We began with a 79-residue helical minibinder, modelled against an ImmA/IrrE family metallo-endopeptidase from Ligilactobacillus.

Here was the target: MNFLNGLVNQIKVDVFYYSPMPVKGLYLPSYNVIFIDSSLNDNEQEQVLRHELLHCIEHRHSIGLYTATEAERLKMEAEANDFMLRETLMDYVTTNNIDVSEINPVVFLETQGLSLNFEARIKDIIKKEAGIQ

And here was the starting design: MSAAEEAAEKLGAFVRRLKNDSDADPIDREMASRLEDALEKANSGEKSLKAFLFSIIEILQNFAESGSSAYDELLDILQ

Computed backbone of the complex, before any changes:
Amino acid sequence: MNFLNGLVNQIKVDVFYYSPMPVKGLYLPSYNVIFIDSSLNDNEQEQVLRHELLHCIEHRHSIGLYTATEAERLKMEAEANDFMLRETLMDYVTTNNIDVSEINPVVFLETQGLSLNFEARIKDIIKKEAGIQ
Amino acid sequence: MSAAEEAAEKLGAFVRRLKNDSDADPIDREMASRLEDALEKANSGEKSLKAFLFSIIEILQNFAESGSSAYDELLDILQ
Repeated sequence: MNFLNGLVNQIKVDVFYYSPMPVKGLYLPSYNVIFIDSSLNDNEQEQVLRHELLHCIEHRHSIGLYTATEAERLKMEAEANDFMLRETLMDYVTTNNIDVSEINPVVFLETQGLSLNFEARIKDIIKKEAGIQ
Repeated sequence: MSAAEEAAEKLGAFVRRLKNDSDADPIDREMASRLEDALEKANSGEKSLKAFLFSIIEILQNFAESGSSAYDELLDILQ
């Protein structure tokens, strides 16, 4: 969270926590604001803020404003990808009632329509989740 | 013209189109009417920008289950 708060301050976007919301988060570029559903737990709010900040950064790059370093952007993208892969994996595991340790990474990625470039990352996530179980 | 002024013009045109469309779904007309009220109050200074944005979120919440193309168009204008 400290990194995300620092980035919010650097890029000067206004963040509002509000409920009820039609979606978990909403970036309104014309008004330079982000709305986050205040009913979400802290971890979910952080991931939603990360997602909406990526939208904000993408918008600023598209209009020629470069307020975050490339390293910061790549770190955010990597963390967002890891979160998406983990959520997709755990939904697949839960829905199909299967042992996460038995999942073939390539088959999983193909089944979910995900890039095979994620193979190394999904292998790592599967290993971590199997160790937790 | 600022991005906020451009958005307000698009919202105004959206509202006028729906209100003038005799075939528009009553739900879409009600959404347009609430959006018009919020725009008028913001333009008059009765509502601050923050209060206006909260009104927009409330409108989106109230009409989220309409399933209409007008709702999707409103989201596109705002984003």

Every structure and every effect on binding came from a computational prediction, and none was measured.

The binder leaned on two helices. From helix 1, A3, A4 and A7 met a short target helix at S30 and Y31. From helix 3, L49, F52 and L53 also gathered around Y31, while K50, L53, F54 and I57 covered the target's strand residues F16, Y18, V33 and F35. Farther along, Q61 reached the target's loop at P20 and P22.

## Design 1: E40D

Shortening an acidic side chain in helix 2 with E40D left the ranking about the same. Neither glutamate nor aspartate kept any hold on the target, and the starting design remained the current lead.

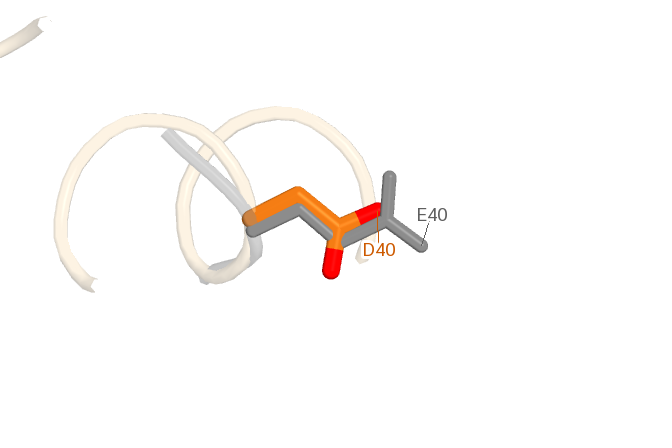
E40D, with the old side chain gray and the new one orange; target residues, blue in close-ups, were too distant to draw. These views use one predicted model apiece and draw its polar contacts as dashes; some don't hold up in repeat predictions, and the text doesn't count them.

## Design 2: A3P and L49Q

With A3P in helix 1 and L49Q in helix 3, the design ranked better and became the current lead. Proline rested against target S30 as alanine had, and glutamine took over leucine's contact with target Y31. Those unchanged partners did not explain the gain, and neither mutation could be credited alone.

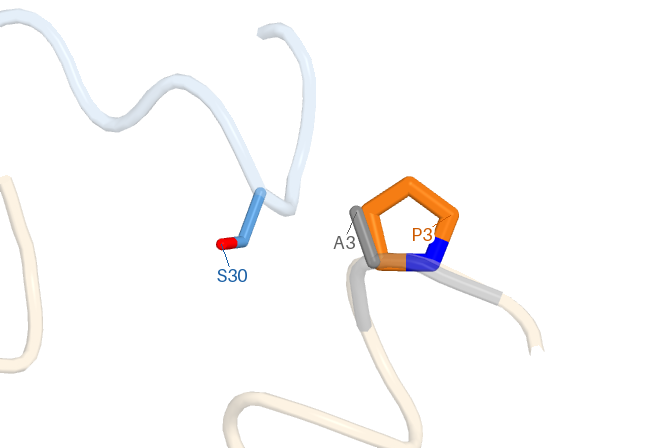
A3P beside target S30.

## Design 3: F54I, L60F and L78P

Combining F54I, L60F and L78P gave a design that ranked far worse and could not be placed reliably on the target. In helix 3, F54 had covered target Y18 and F35, and L60 had met target P22. L78, in helix 4, had only grazed the target. Lost aromatic packing, crowding near the loop and a helix disrupted by proline were all possible causes.

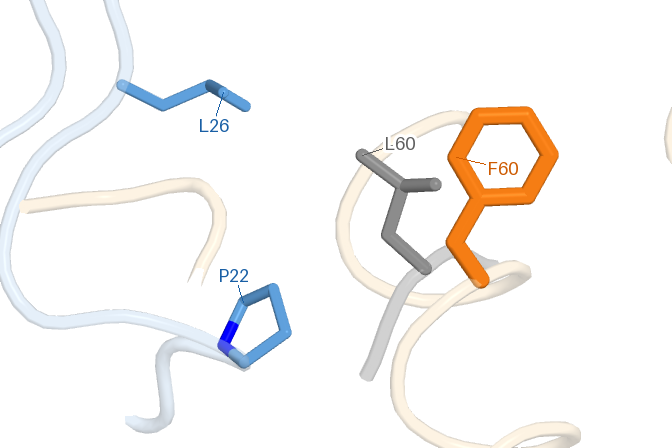
L60F near target P22 and L26, with the variant laid onto the earlier pose.

## Design 4: F52I and Y71I

F52I and Y71I together also ranked far worse, leaving the binding arrangement uncertain. F52 had leaned against target Y31, while Y71 in helix 4 had brushed target P22. Each flat ring became a smaller, branched side chain, which may have weakened the interface or the binder's own packing.

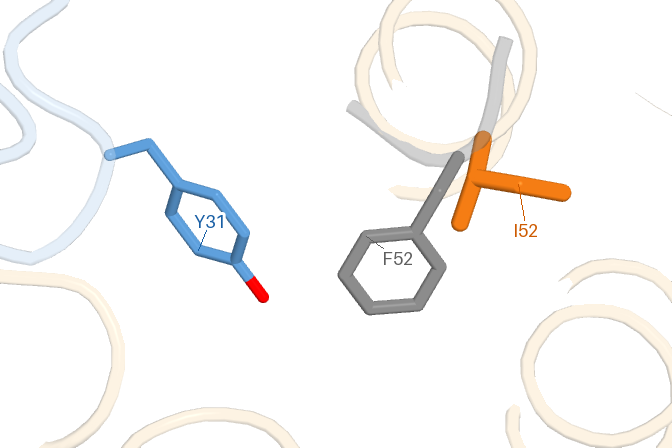
F52I beside target Y31.

## Design 5: L11I and I57Y

Next came L11I with I57Y, and the pair ranked far worse, with no dependable placement. L11 in helix 1 had scarcely reached target Y31, whereas I57 had sat against target Y18 and F35. Tyrosine may have been too bulky there, although its effect was not isolated.

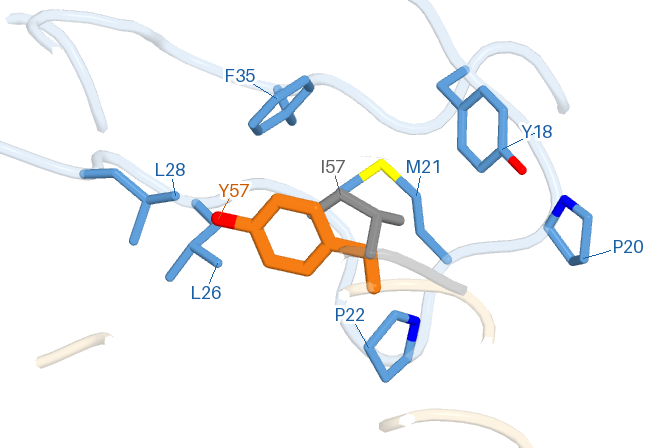
I57Y amid target residues including Y18, L26 and F35.

## Design 6: A4I, I57V and L60F

The trio A4I, I57V and L60F ranked far worse. The original residues had met the target at its helix, strands and loop respectively, with A4 making a backbone hydrogen bond to target S30. Afterward, no convincing complex emerged. Extra bulk at binder position 4 or 60 might have prevented a close approach.

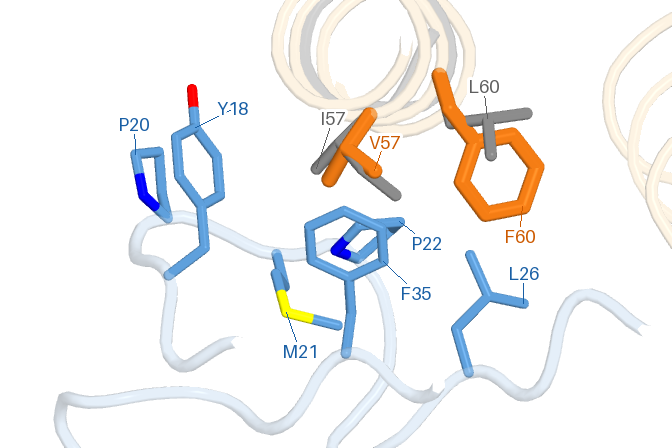
I57V and L60F near target Y18, P22, L26 and F35.

## Design 7: A7T

A single mutation in helix 1, A7T, ranked better and was carried into the current lead. Threonine preserved alanine's contact with target Y31 and added a hydrogen bond to target S30. Elsewhere, binder E58 gained a hydrogen bond to target Y18. With both a methyl and a hydroxyl, threonine seemed well suited to a spot where an aromatic ring neighboured a serine.

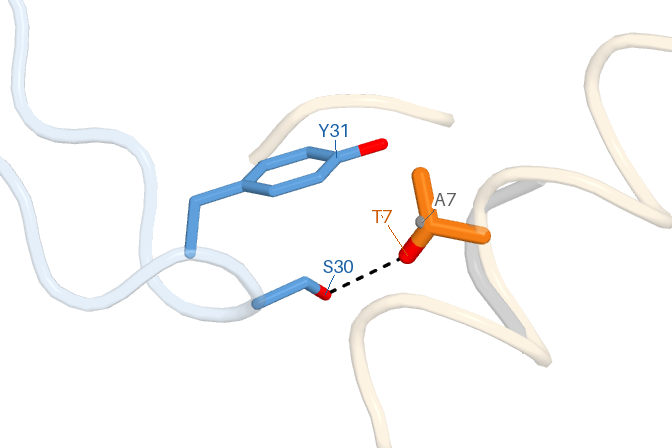
A7T beside target S30 and Y31.

## Design 8: S2T

S2T, near the binder's amino terminus, made little difference to the ranking. Neither side chain engaged the target consistently. Binder Q79 picked up a contact with target L26, but the mutation was not kept.

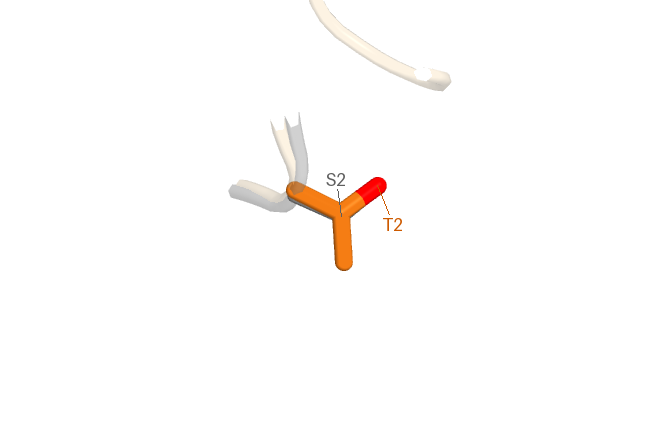
S2T, with no target residue near enough to draw.

## Design 9: L11F and K50Y

When L11F was paired with K50Y, the design ranked far worse. Binder position 11 still only skimmed target Y31. Y50 retained lysine's contact with target F16 and added a hydrogen bond to target D14, and the binder's tail gained contacts with target L26 and L28. However, binder F52 lost target Y31. The larger rings may have shifted the helices, at a cost the new contacts did not repay.

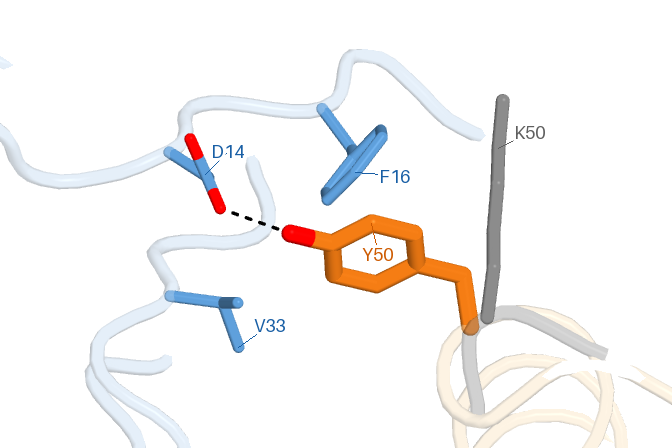
K50Y near target D14, F16 and V33.

## Design 10: I57V

On its own, I57V ranked about level with the current lead and was not adopted. Valine, one carbon smaller, still reached target Y18 and F35, and binder Q61 gained target M21. That tolerance suggested that valine alone had not caused the drop in design 6.

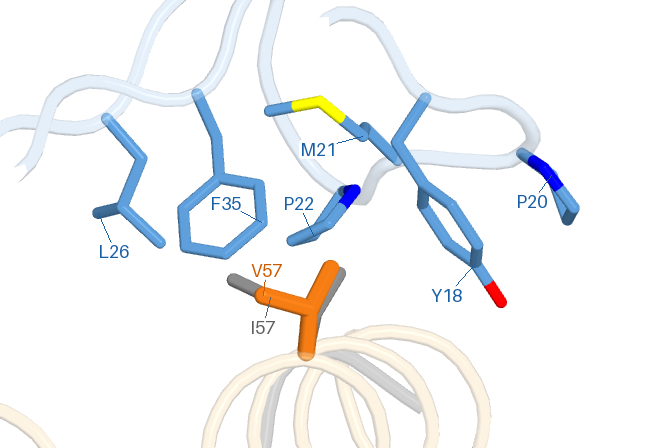
I57V among target residues including Y18, M21 and F35.

## Design 11: A4N and Q49I

A4N with Q49I ranked worse. Both binder positions stayed against target Y31, and binder Q79 gained target L26, so the contacts offered no clear explanation. Position 49 had become hydrophobic again, but that change could not be separated from the larger, polar residue at position 4.

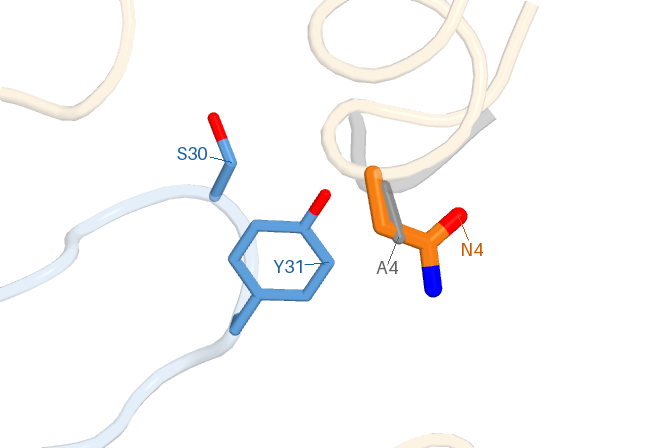
A4N beside target S30 and Y31.

## Design 12: F52I and Q79L

F52I returned with Q79L, and the result ranked far worse. At the binder's end, leucine settled against target L26, which glutamine had only brushed, and binder T7 added packing against target S30. Yet I52 and Q49 both lost target Y31. Both designs containing F52I had now fallen sharply, suggesting that the ring mattered, though each carried a second mutation.

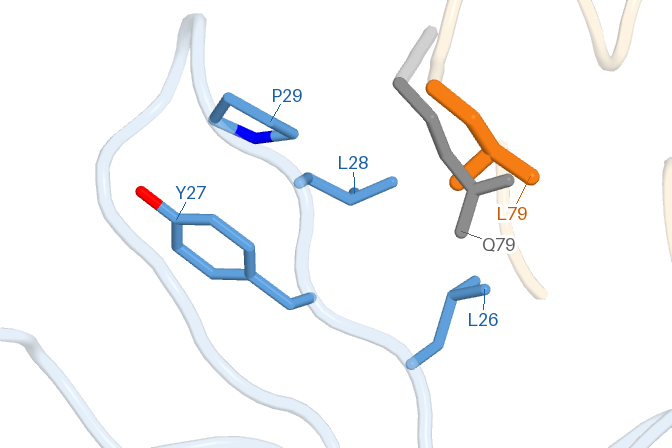
Q79L near target L26, Y27, L28 and P29.

## Design 13: T7L, I57M and L60M

Together, T7L, I57M and L60M ranked far worse. L7 lay against target S30 and Y31 but gave up threonine's hydrogen bond. M57 kept its partners and added target L26, as did binder Q79, while M60 firmed up faint contacts with target P22 and L26. Meanwhile, binder L53 lost target V33, and E58 lost its hydrogen bond to target Y18. The longer side chains may have gained local contact by disturbing the overall fit.

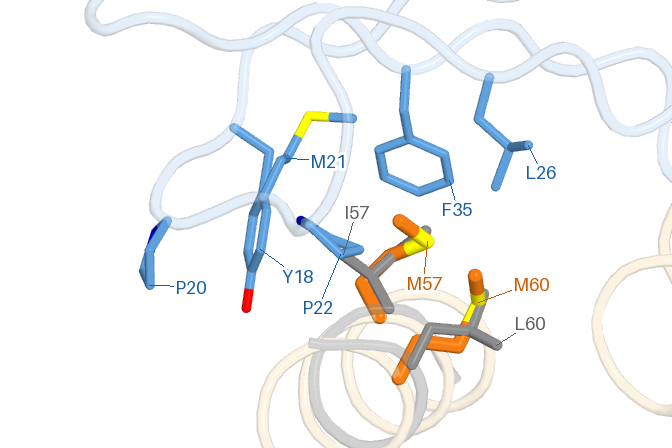
I57M and L60M near target Y18, P22, L26 and F35.

## Design 14: L60V

L60V alone ranked far worse. Leucine had lightly touched target P22 and L26; valine sat more firmly on P22 only, and binder E58 lost its hydrogen bond to target Y18. Valine branches next to the backbone and suits helices less well than leucine, so it may have unsettled helix 3. Even a residue with faint target contacts could matter greatly.

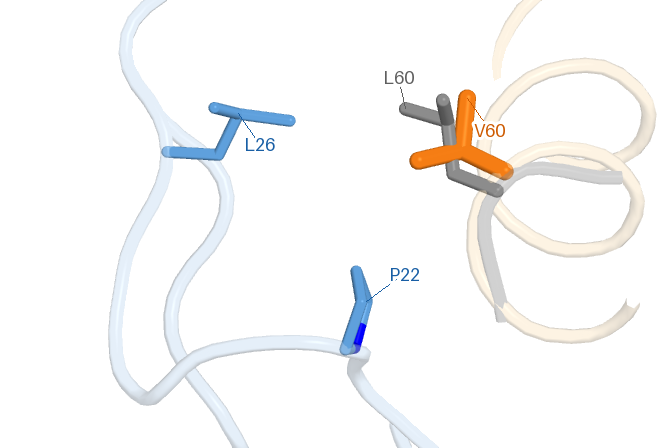
L60V beside target P22 and L26.

## Design 15: L53F, E58F and L78W

Introducing aromatic rings through L53F, E58F and L78W produced a design that ranked far worse and had no trustworthy placement. L53 had nestled among target Y31, V33 and F35, E58 had hydrogen-bonded to target Y18, and L78 had skirted target L28, P29 and Y31. Crowding was plausible, but no single ring could be blamed.

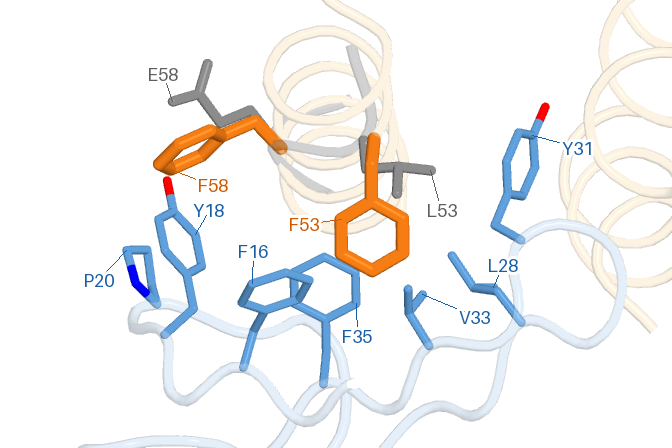
L53F and E58F near target Y18, Y31, V33 and F35, with the variant laid onto the earlier pose.

## Design 16: I27H, M31Q and E58D

With I27H, M31Q and E58D, the design ranked better and became the current lead. Binder positions 27 and 31, in helix 2, had no lasting target contact before or after. The shorter D58 gave up the hydrogen bond to target Y18 and merely grazed it, so that bond appeared dispensable. Elsewhere, binder Q61, Y71 and L75 gained target M21, P22 and L26 respectively. The helices may have settled differently, though the responsible mutation remained unknown.

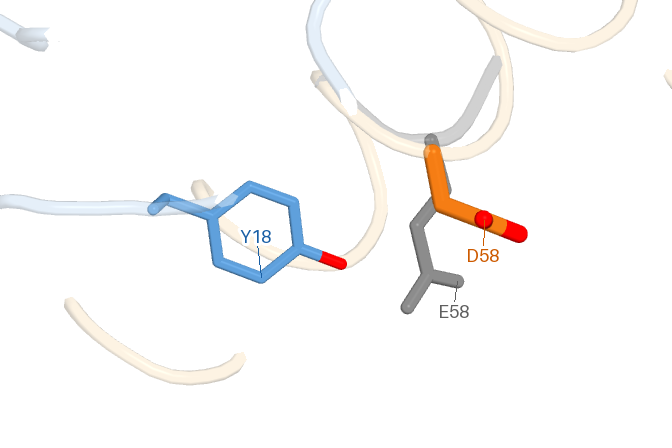
E58D beside target Y18.

## Design 17: G12R

G12R in helix 1 left the ranking essentially unchanged and was not kept. Despite its length and charge, arginine found no stable partner on the target, just as glycine had found none.

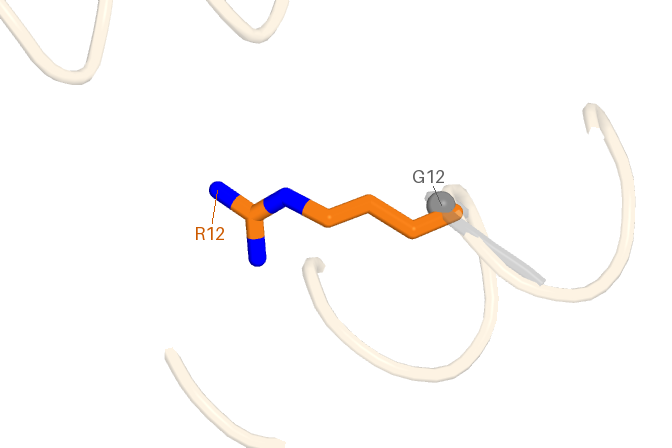
G12R, with no target residue close enough to draw.

## What the predictions favored

The best overall was design 16, carrying A3P, A7T, I27H, M31Q, L49Q and E58D. It ranked far better than the start, with a confidently predicted interface.

Its sequence was: MSPAEETAEKLGAFVRRLKNDSDADPHDREQASRLEDALEKANSGEKSQKAFLFSIIDILQNFAESGSSAYDELLDILQ

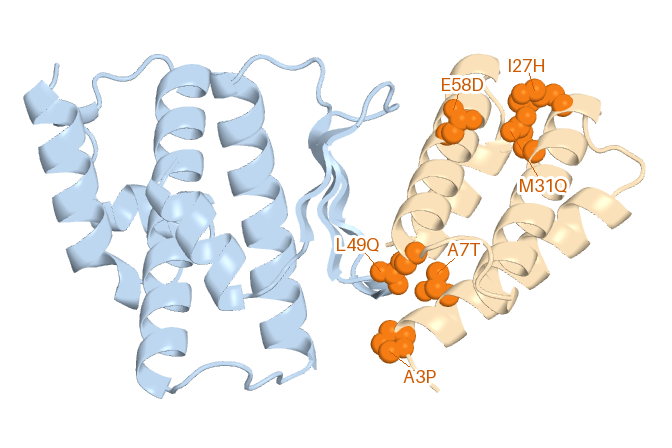
The whole final complex, with the target pale blue, the binder pale orange and side chains changed from the start as orange spheres.

At target S30 and Y31, the predictions favored compact residues on binder helix 1: proline at 3, alanine at 4 and, most clearly, a hydrogen-bonding threonine at 7. Binder Q49 and the aromatic F52 completed the surroundings of Y31.

Across the target's strands, they favored a largely hydrophobic face on helix 3, with L53, F54 and either isoleucine or valine at 57, flanked by K50. Toward target P20, M21 and P22, they favored keeping leucine at 60 beside Q61, with helix 4 extending the surface to target L26. Position 58 did not appear to need a hydrogen bond.

The clearest mutation to avoid was L60V. On the less certain evidence of combined mutations, the predictions also disfavored removing the rings at 52 and 54, or adding bulk at 4, 7, 53, 57 and 60. They favored preserving the fit around target Y31 and the neighbouring strands over simply adding contacts.